# Sequence Swaps in a Nanobody Against a DUF3718 Domain-Containing Protein

The target is a DUF3718 domain-containing protein from Chromatiaceae.

Target sequence: MRVAWMGLALAATPALAQLALQAFEIVLARAGVSCDAIDRTQPIGTASSGDTLVAVACKNGERQVVRIHKNNSVSYMTTCSELKTRTGIACFENQ

Starting nanobody, numbered like the target by simple position along the chain: QVQLVESGGGLVQAGGSLRLSCAASGFTVRNYANRWYRQAPGKEREWVAAIASGSDYTYYADSVKGRFTISRDNAKNTVYLQMNSLKPEDTAVYYCNVYMRIGPGKYRNYWGQGTQVTVSA

Co-folded model of the target and the binder:
């Protein structure tokens, strides 16, 4: 599978996927960003630090980016629109 | 007029290294997101790496992380792709790209003509 991140979404069992979603929800809430509920997620690349970037679509229409660090901790990064402006990396569409 | 000219491609054995260059004119590379894409025969073009506008933060597709490094030299107005530990599946035409904000919510892609990289087993 050329999309090895897809192992986060594709290889994850239902229990592992639920734990990842809970971590994302907690991180978004701690960051104070607008996200009522997560609709879907998609990995979108890796930063030079080794962190995996994951796009998060919220049911209220907000689109956010979180980082999964090498130690499996999760932190909020930025909005999808800001990421695209700075890097050209798109959330939820082909690059 | 924006122009990107790639160079540095060639034939290399697996495990080898190449450095691609993208000489830019008509804009300042520091001010925009600069990217590398590649296209293998019979496949769709795929994103490889990006370097952020106004900073040195870099990002990579999973297939190349740890092996490829994007960088830029602002004095030479040039973007580079250092490719290490090359594999046959890295064989492709490599394209330099700039992602340019041309207005509120309006963006434009500019592409070079590409440079061929061939990795033999």
């Amino acid at each position: 599978m050329r999309v090895a991140w897809m192992g986060l979404a594709l290889a994850a069992t239902p229990a592992l996927a639920q734990l990842a979603l809970q971590a994302f929800e907690i991180v978004l809430a701690r960051a104070g960003v607008s996200c009522d509920a997560i609709d879907r997620t998609q990995p979108i690349g890796t930063a030079s630090s080794g962190d995996t970037l994951v796009a998060v679509a919220c049911k209220n229409g907000e689109r956010q980016v979180v980082r999964i660090h090498k130690n499996n901790s999760v932190s909020y990064m930025t909005t999808c629109s800001e990421l695209k402006t700075r890097t050209g990396i798109a959330c939820f569409e082909n690059q | 007029q924006v122009q990107l000219v790639e160079s540095g491609g060639g034939l290399v054995q697996a495990g080898g290294s190449l450095r691609l260059s993208c000489a830019a004119s008509g804009f300042t590379v520091r001010n925009y997101a600069n990217r590398w894409y590649r296209q293998a025969p019979g496949k769709e073009r795929e994103w490889v790496a990006a370097i952020a506008s106004g900073s040195d933060y870099t990002y990579y597709a999973d297939s190349v992380k740890g092996r490829f490094t994007i960088s830029r030299d602002n004095a030479k107005n040039t973007v580079y792709l250092q490719m290490n530990s090359l594999k046959p599946e890295d064989t492709a035409v490599y394209y330099c790209n700039v992602y340019m904000r041309i207005g509120p919510g309006k963006y434009r892609n500019y592409w070079g003509q590409g440079t061929q990289v061939t990795v033999s087993a």

Every structure and every change in binding described here is computed, not measured.

## Round 1: A50T, Y57D, T58S, Y99R

The first baseline is the starting design. This round puts A50T, Y57D and T58S in CDR2 and Y99R in CDR3, and the variant ranks far lower, so the baseline stays. Before the swaps, A50 sits against target I89, T58 hydrogen-bonds to target S48 through both backbone and side chain, and Y99 lies against target K84 and G88. Y57 has no steady contact. The model offers no trustworthy placement for the variant. One possible reason is that polar T50 suits I89 less well than alanine, but four swaps arrive together and none can be singled out.

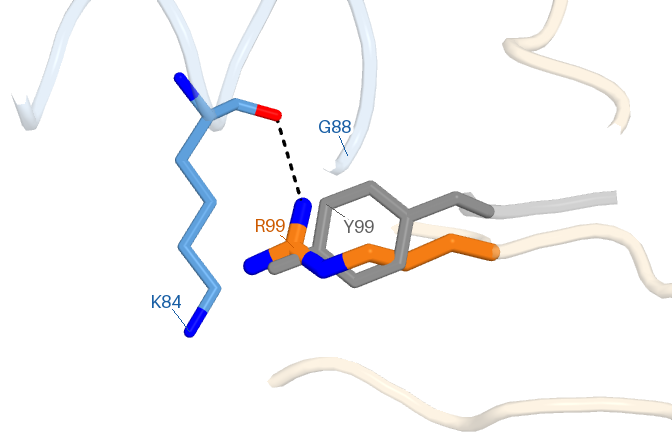
Close-up of Y99R, with the old side chain in gray, the new one in orange and target residues K84 and G88 in blue. Each close-up shows one of several predicted models, with close polar atoms joined by dashes; some don't hold up in repeat predictions, and the text doesn't count them.

## Round 2: A52V, S53K, Y59S

Three CDR2 swaps, A52V, S53K and Y59S, are together expected to hurt binding badly, and the baseline is kept. Y59 is the broadest contact of the three: its ring covers target A47, L53, M77, T87 and I89. S53 pairs backbone to backbone with target R86, while A52 only grazes R86 and T87. Serine is too small to cover what tyrosine covers, which probably contributes, though the variant's own contacts cannot be read reliably.

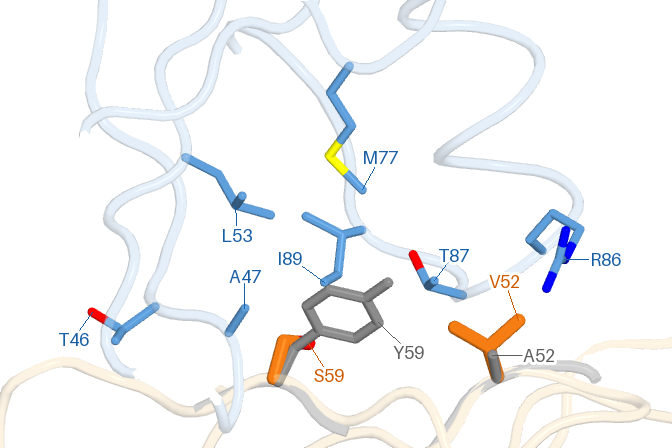
Close-up of Y59S and A52V, laid onto the earlier design's pose, with target residues including A47, L53, M77, R86 and I89.

## Round 3: A33L, Y57F, T58I, Y59F

With A33L in CDR1 and Y57F, T58I and Y59F in CDR2, the predicted effect is strongly negative. The baseline does not change. A33 rests against target T87, and T58 bonds to target S48. Y59F keeps the aromatic ring and drops only the hydroxyl, whereas T58I removes a side chain able to hydrogen-bond to S48. That loss may matter, but the swaps are not separated and the variant has no dependable pose.

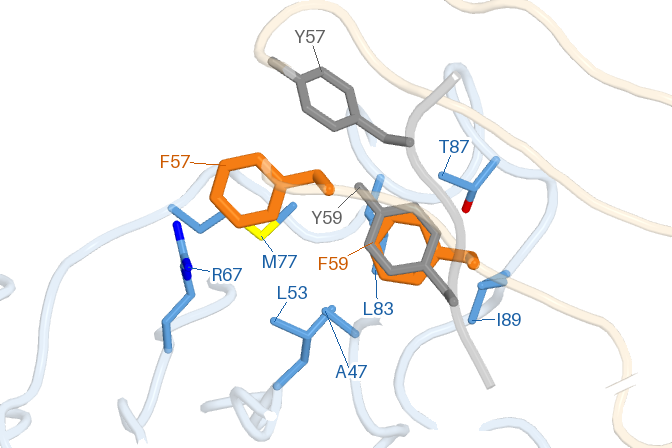
Close-up of Y59F and Y57F, with target residues including A47, L53, R67, M77 and I89.

## Round 4: A52E

A52E, a single CDR2 swap, is predicted to destabilize the complex, so the baseline holds. A52 has only slight contact with target R86 and T87. Glutamate's negative charge ought to suit positively charged R86, so its length may be the difficulty. That is a guess, because the model does not place E52 with confidence.

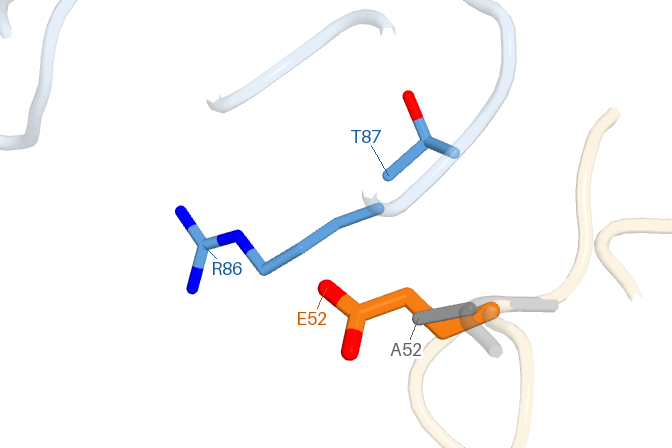
Close-up of A52E, with target residues R86 and T87.

## Round 5: A33Q, A50W, R101N

A33Q in CDR1, A50W in CDR2 and R101N in CDR3 make a variant that ranks far lower than the baseline, which is retained. Two small alanines are replaced where the binder meets the target: A33 against T87 and A50 against I89. R101 has no steady target contact. The larger side chains probably crowd these close contacts, although no clear pose confirms it and the three swaps come as a set.

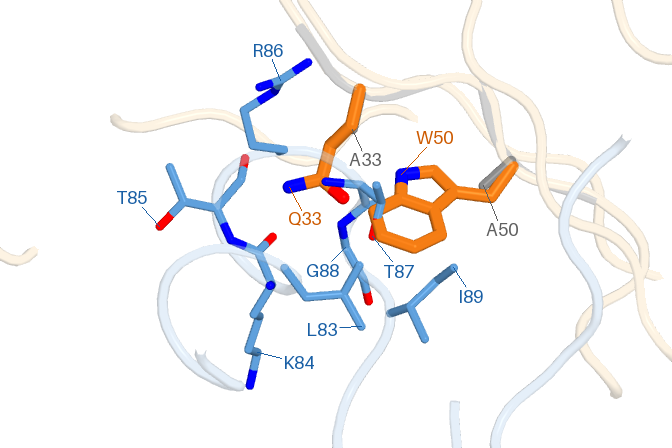
Close-up of A50W and A33Q, laid onto the earlier design's pose, with target residues including T87, G88 and I89.

## Round 6: Y59R

Y59R, made alone in CDR2, is expected to hurt binding severely, and the baseline survives. Here the effect belongs to one position. Y59 lies over target A47, L53, M77, T87 and I89, a largely nonpolar patch. Arginine brings a positive charge and no aromatic ring, a likely poor match for that surface. The variant's pose is too uncertain to show where R59 goes.

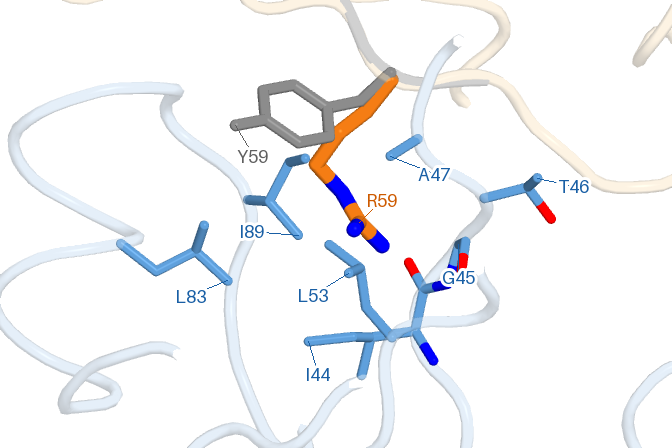
Close-up of Y59R, laid onto the earlier design's pose, with target residues including I44, A47, L53 and I89.

## Round 7: S55Y, Y57Q, T58N

The CDR2 trio S55Y, Y57Q and T58N ranks lower, and the baseline remains in place. S55 merely brushes target R86, Y57 has no steady partner, and T58 bonds to target S48. Asparagine is still polar, so polarity alone does not appear to be enough at position 58. With three swaps and no reliable pose, the contacts do not explain the result further.

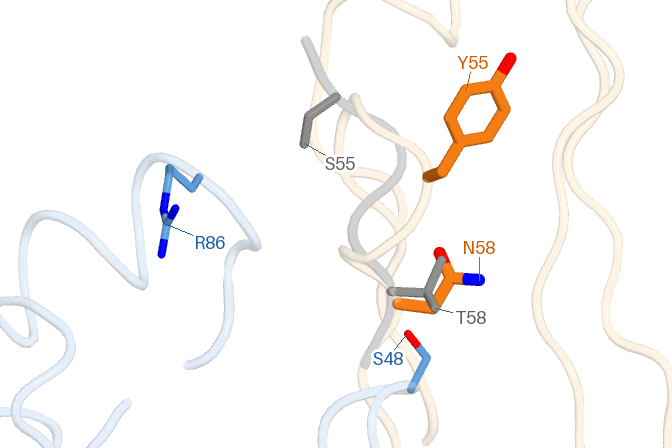
Close-up of T58N and S55Y, with target residues S48 and R86.

## Round 8: R30K, A52D, Y57E, Y99R

R30K in CDR1, A52D and Y57E in CDR2, and Y99R in CDR3 are together predicted to stabilize the complex, and this variant becomes the baseline. D52 now lies against target R86 and T87 and forms a salt bridge with R86. E57, where tyrosine had no steady contact, forms one with target R67. R99 keeps contact with K84 and its side chain hydrogen-bonds to K84's backbone, while the contact with G88 is gone. K30, like R30, touches nothing steadily. Opposite charges meeting two target arginines probably help, but the gain belongs to the set. Y99R was also present in the failed first round, so it does not guarantee success.

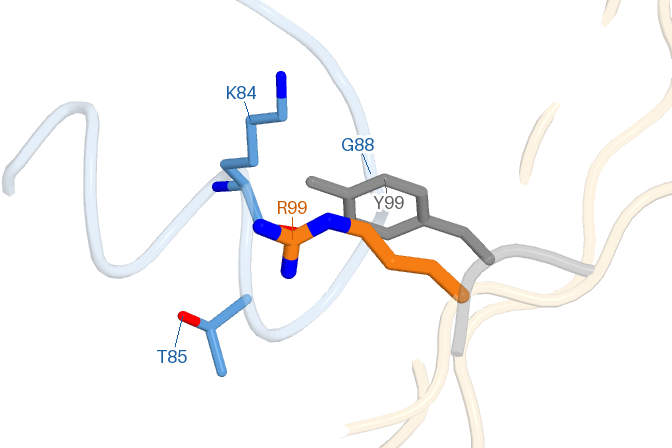
Close-up of Y99R, with target residues K84, T85 and G88.

## Round 9: R35H, D52N, T58I, R99W

Against the new baseline, R35H in CDR1, D52N and T58I in CDR2, and R99W in CDR3 have a strongly negative predicted effect. They are not carried forward. R35's side chain hydrogen-bonds to the backbone of target G88, and D52 holds its salt bridge with target R86. Asparagine has no charge, so that salt bridge cannot form, which is a probable part of the loss. The other swaps may contribute as much, and the pose is unclear.

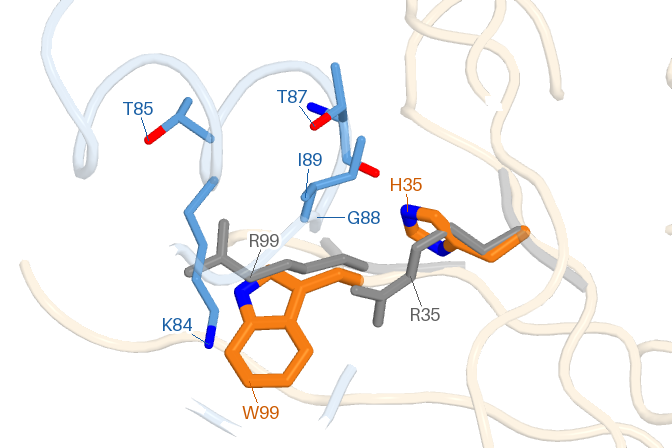
Close-up of R99W and R35H, laid onto the earlier design's pose, with target residues including K84, T85 and G88.

## Round 10: A33K, S55W, T58L

A33K in CDR1 joins S55W and T58L in CDR2, and the result ranks far lower. The baseline from round 8 stands. A33 sits against target T87, T58 pairs through its backbone with target S48, and S55 has no steady contact. Lysine and tryptophan are both much larger than the residues they replace, so crowding is a reasonable suspicion, but no dependable pose tests it.

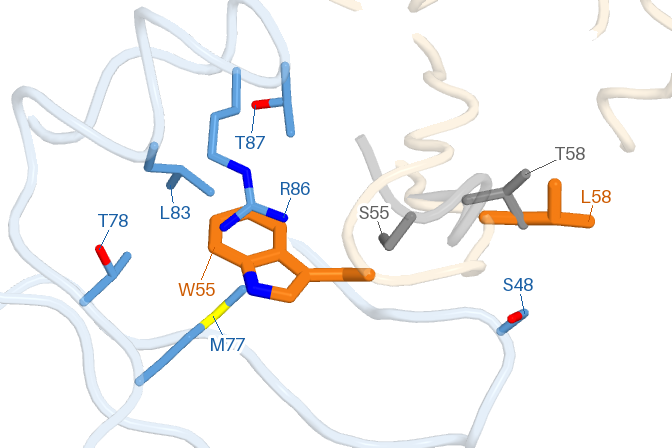
Close-up of S55W and T58L, with target residues including S48, M77, R86 and T87.

## Round 11: G54L, T58S, Y59G

G54L, T58S and Y59G, all in CDR2, are expected to weaken binding greatly, leaving the baseline as it was. G54 touches nothing steadily, and T58 pairs with target S48. Y59G removes the whole side chain that covers target A47, L53, M77, T87 and I89. Losing that ring is the most plausible cause, though the other two swaps cannot be excluded.

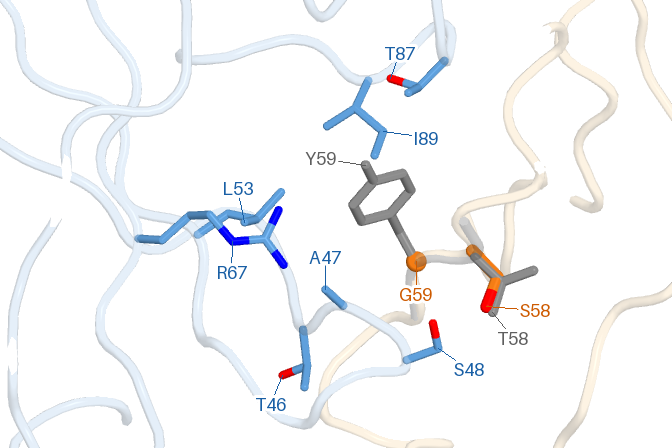
Close-up of Y59G and T58S, laid onto the earlier design's pose, with target residues including A47, S48, L53 and I89.

## Round 12: R35K, D52E, Y59N, Y107F

Combining R35K in CDR1, D52E and Y59N in CDR2, and Y107F in CDR3 is predicted to destabilize the complex strongly. The baseline is unchanged. Two of these swaps keep the charge, R35K near target G88 and D52E near target R86. Y59N gives up an aromatic ring over the nonpolar patch, and Y107F removes the hydroxyl from a tyrosine that hydrogen-bonds to target T85. Those last two losses may weigh most, but the variant has no clear pose.

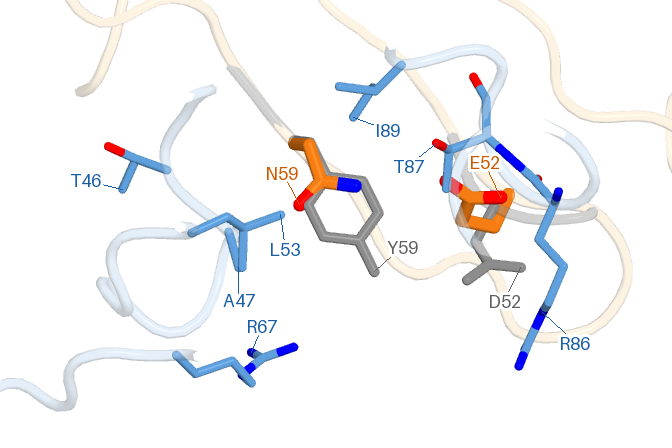
Close-up of Y59N and D52E, laid onto the earlier design's pose, with target residues including A47, L53, R67 and R86.

## Round 13: D52E, E57D, R99Y

D52E and E57D in CDR2, with R99Y in CDR3, rank far lower, and the baseline is kept. The first two preserve negative charge opposite target R86 and R67 and alter only side-chain length. R99Y removes the arginine that bonds to K84's backbone. Perhaps charge must come with the right length here, but R99Y changes at the same time and the pose is unreliable.

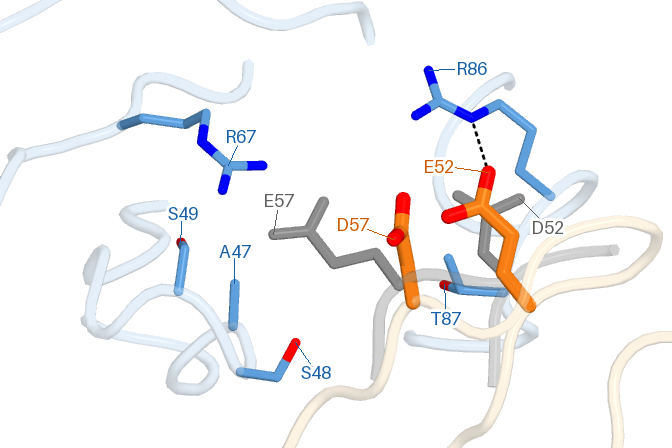
Close-up of D52E and E57D, with target residues including S48, R67, R86 and T87.

## Round 14: S55A

S55A, a lone CDR2 swap, ranks lower, so the baseline stays. Neither S55 nor A55 has a steady target contact, so any effect is indirect. Elsewhere, E57 gains contact with target A47 and T58's backbone gains a hydrogen bond to target S48. Against that, Y37 and W47 lose contact with target Q95, and Y59 loses M77. The lost contacts may outweigh the gains, but nothing shows why so small a swap causes them.

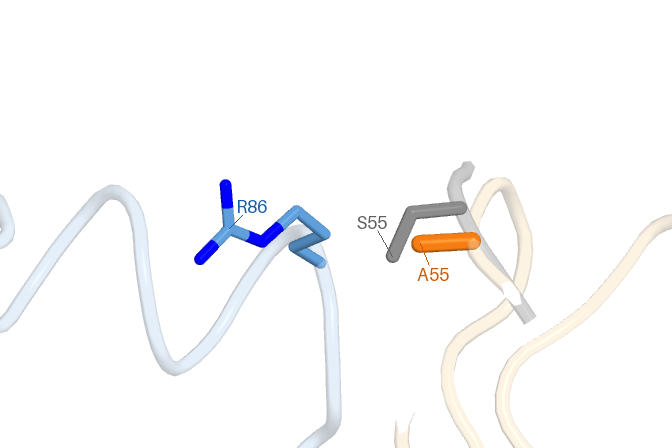
Close-up of S55A, with target residue R86.

## Round 15: G54S

G54S, also a single CDR2 swap, has a positive predicted effect and becomes the new baseline. G54 makes no steady contact, whereas S54 rests against target R86. A small polar side chain probably adds contact beside the arginine without crowding it.

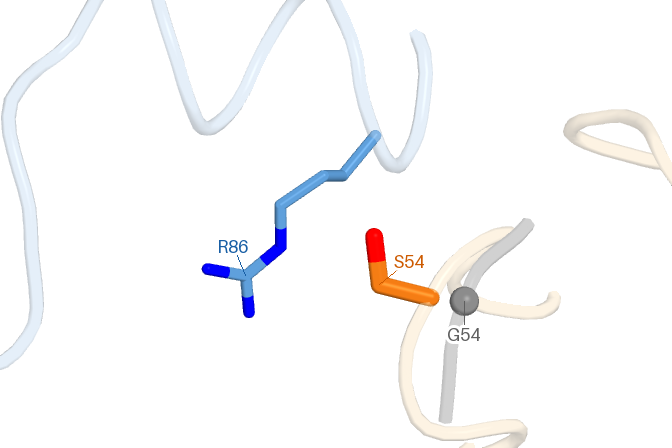
Close-up of G54S, with target residue R86.

## Round 16: A33R, S53W, T58Y, Y107T

With A33R in CDR1, S53W and T58Y in CDR2, and Y107T in CDR3, the variant is expected to bind far less well, and the baseline with S54 remains. S53 bonds to the backbone of target R86 through both its own backbone and its side chain. T58 does the equivalent job at S48, and Y107 meets T85. Tryptophan is far bulkier than serine and may not fit beside R86, but four swaps share the blame and no pose is dependable.

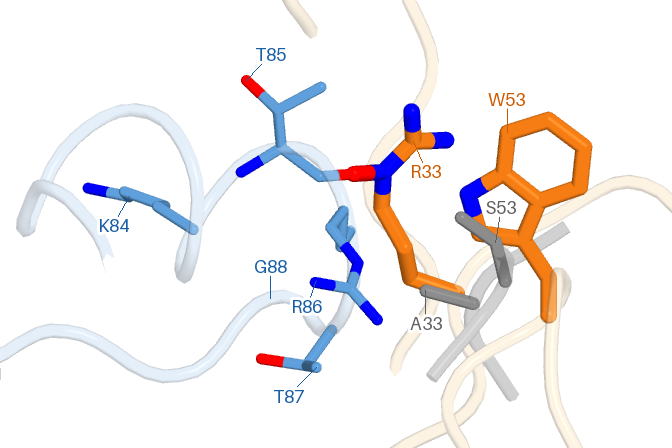
Close-up of A33R and S53W, with target residues including T85, R86, T87 and G88.

## Round 17: S55D

S55D, alone in CDR2, ranks lower, and the baseline is retained. Aspartate might be expected to attract target R86, yet D55 makes no steady contact. S54 loses its contact with R86, and T58 loses its side-chain hydrogen bond to target S48. These losses probably account for the drop.

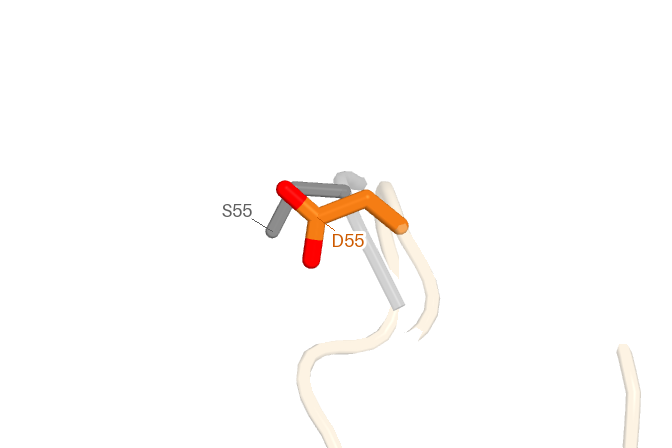
Close-up of S55D, with no target residue close enough to be drawn.

## Round 18: S54T, E57V, Y59E

S54T, E57V and Y59E, three CDR2 swaps, carry a strongly negative predicted effect, and the baseline does not move. E57V removes the charge that pairs with target R67, while Y59E puts a charge where an aromatic ring covers target A47, L53 and I89. Both changes look unfavorable, but they are not separated, and the variant's pose is uncertain.

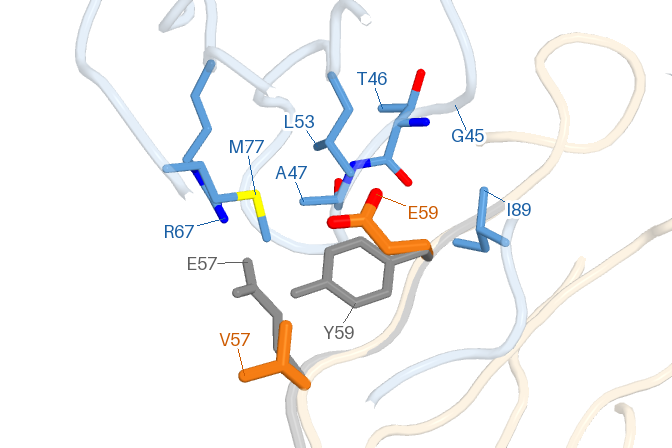
Close-up of Y59E and E57V, laid onto the earlier design's pose, with target residues including A47, L53, R67 and I89.

## Round 19: Y32K, S55D, R101K

Y32K in CDR1, S55D in CDR2 and R101K in CDR3 are together predicted to stabilize the complex by a large margin, and this variant becomes the baseline. D55 now forms a salt bridge with target R86, and S54 exchanges its earlier contact for a hydrogen bond to the same arginine. K32 and K101 have no steady contact, as before the swaps. Opposite charges meeting at R86 probably help, yet S55D alone ranks lower in round 17. The contacts do not show what the two lysines contribute.

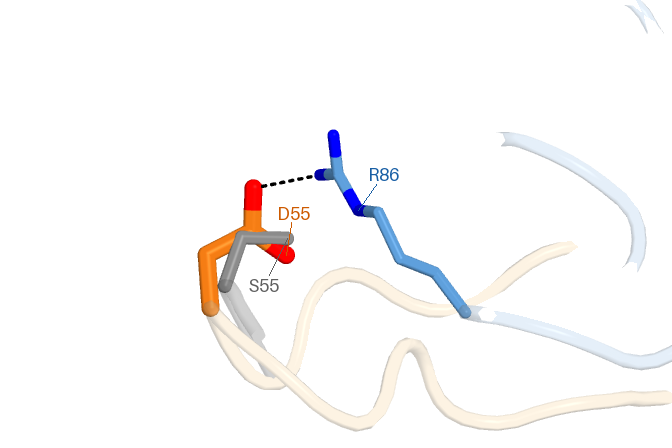
Close-up of S55D, with target residue R86.

## The Final Design

The last baseline is the best design overall, and it ranks far higher than the starting nanobody.

Final sequence: QVQLVESGGGLVQAGGSLRLSCAASGFTVKNKANRWYRQAPGKEREWVAAIDSSDDETYYADSVKGRFTISRDNAKNTVYLQMNSLKPEDTAVYYCNVRMKIGPGKYRNYWGQGTQVTVSA

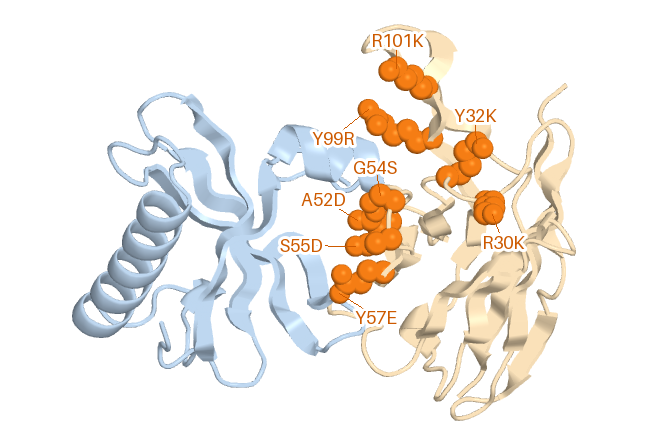
The whole final complex, with the target in pale blue, the binder in pale orange and the side chains that differ from the start as orange spheres.

## What This Target Wants from a Binder

The predictions favor a tyrosine at binder position 59, over the nonpolar patch formed by target A47, L53, M77 and I89. Arginine fails there on its own, and serine, phenylalanine, glycine, asparagine and glutamate all fail in company.

They also favor negative charge facing the target's arginines. In the final model D52 and D55 pair with R86, and E57 pairs with R67. Length seems to matter: A52E fails alone, and D52E and E57D fail in combinations. Position 55 also depends on its surroundings, since aspartate ranks lower alone but belongs to the best set. Serine at 54 is the one gain isolated to a single swap.

Near target S48, threonine at 58 is the safest choice, as every replacement appears in a losing combination. Serine at 53, beside R86, has a similar but thinner record. Small alanines at 33 and 50 are favored against T87 and I89, with larger side chains best avoided. R35 at G88, R99 at K84 and Y107 at T85 are worth keeping, though their replacements were never tested alone.

The broader lesson is to match charge to the arginines, keep the aromatic ring on the nonpolar patch, and retest a swap when its surroundings change.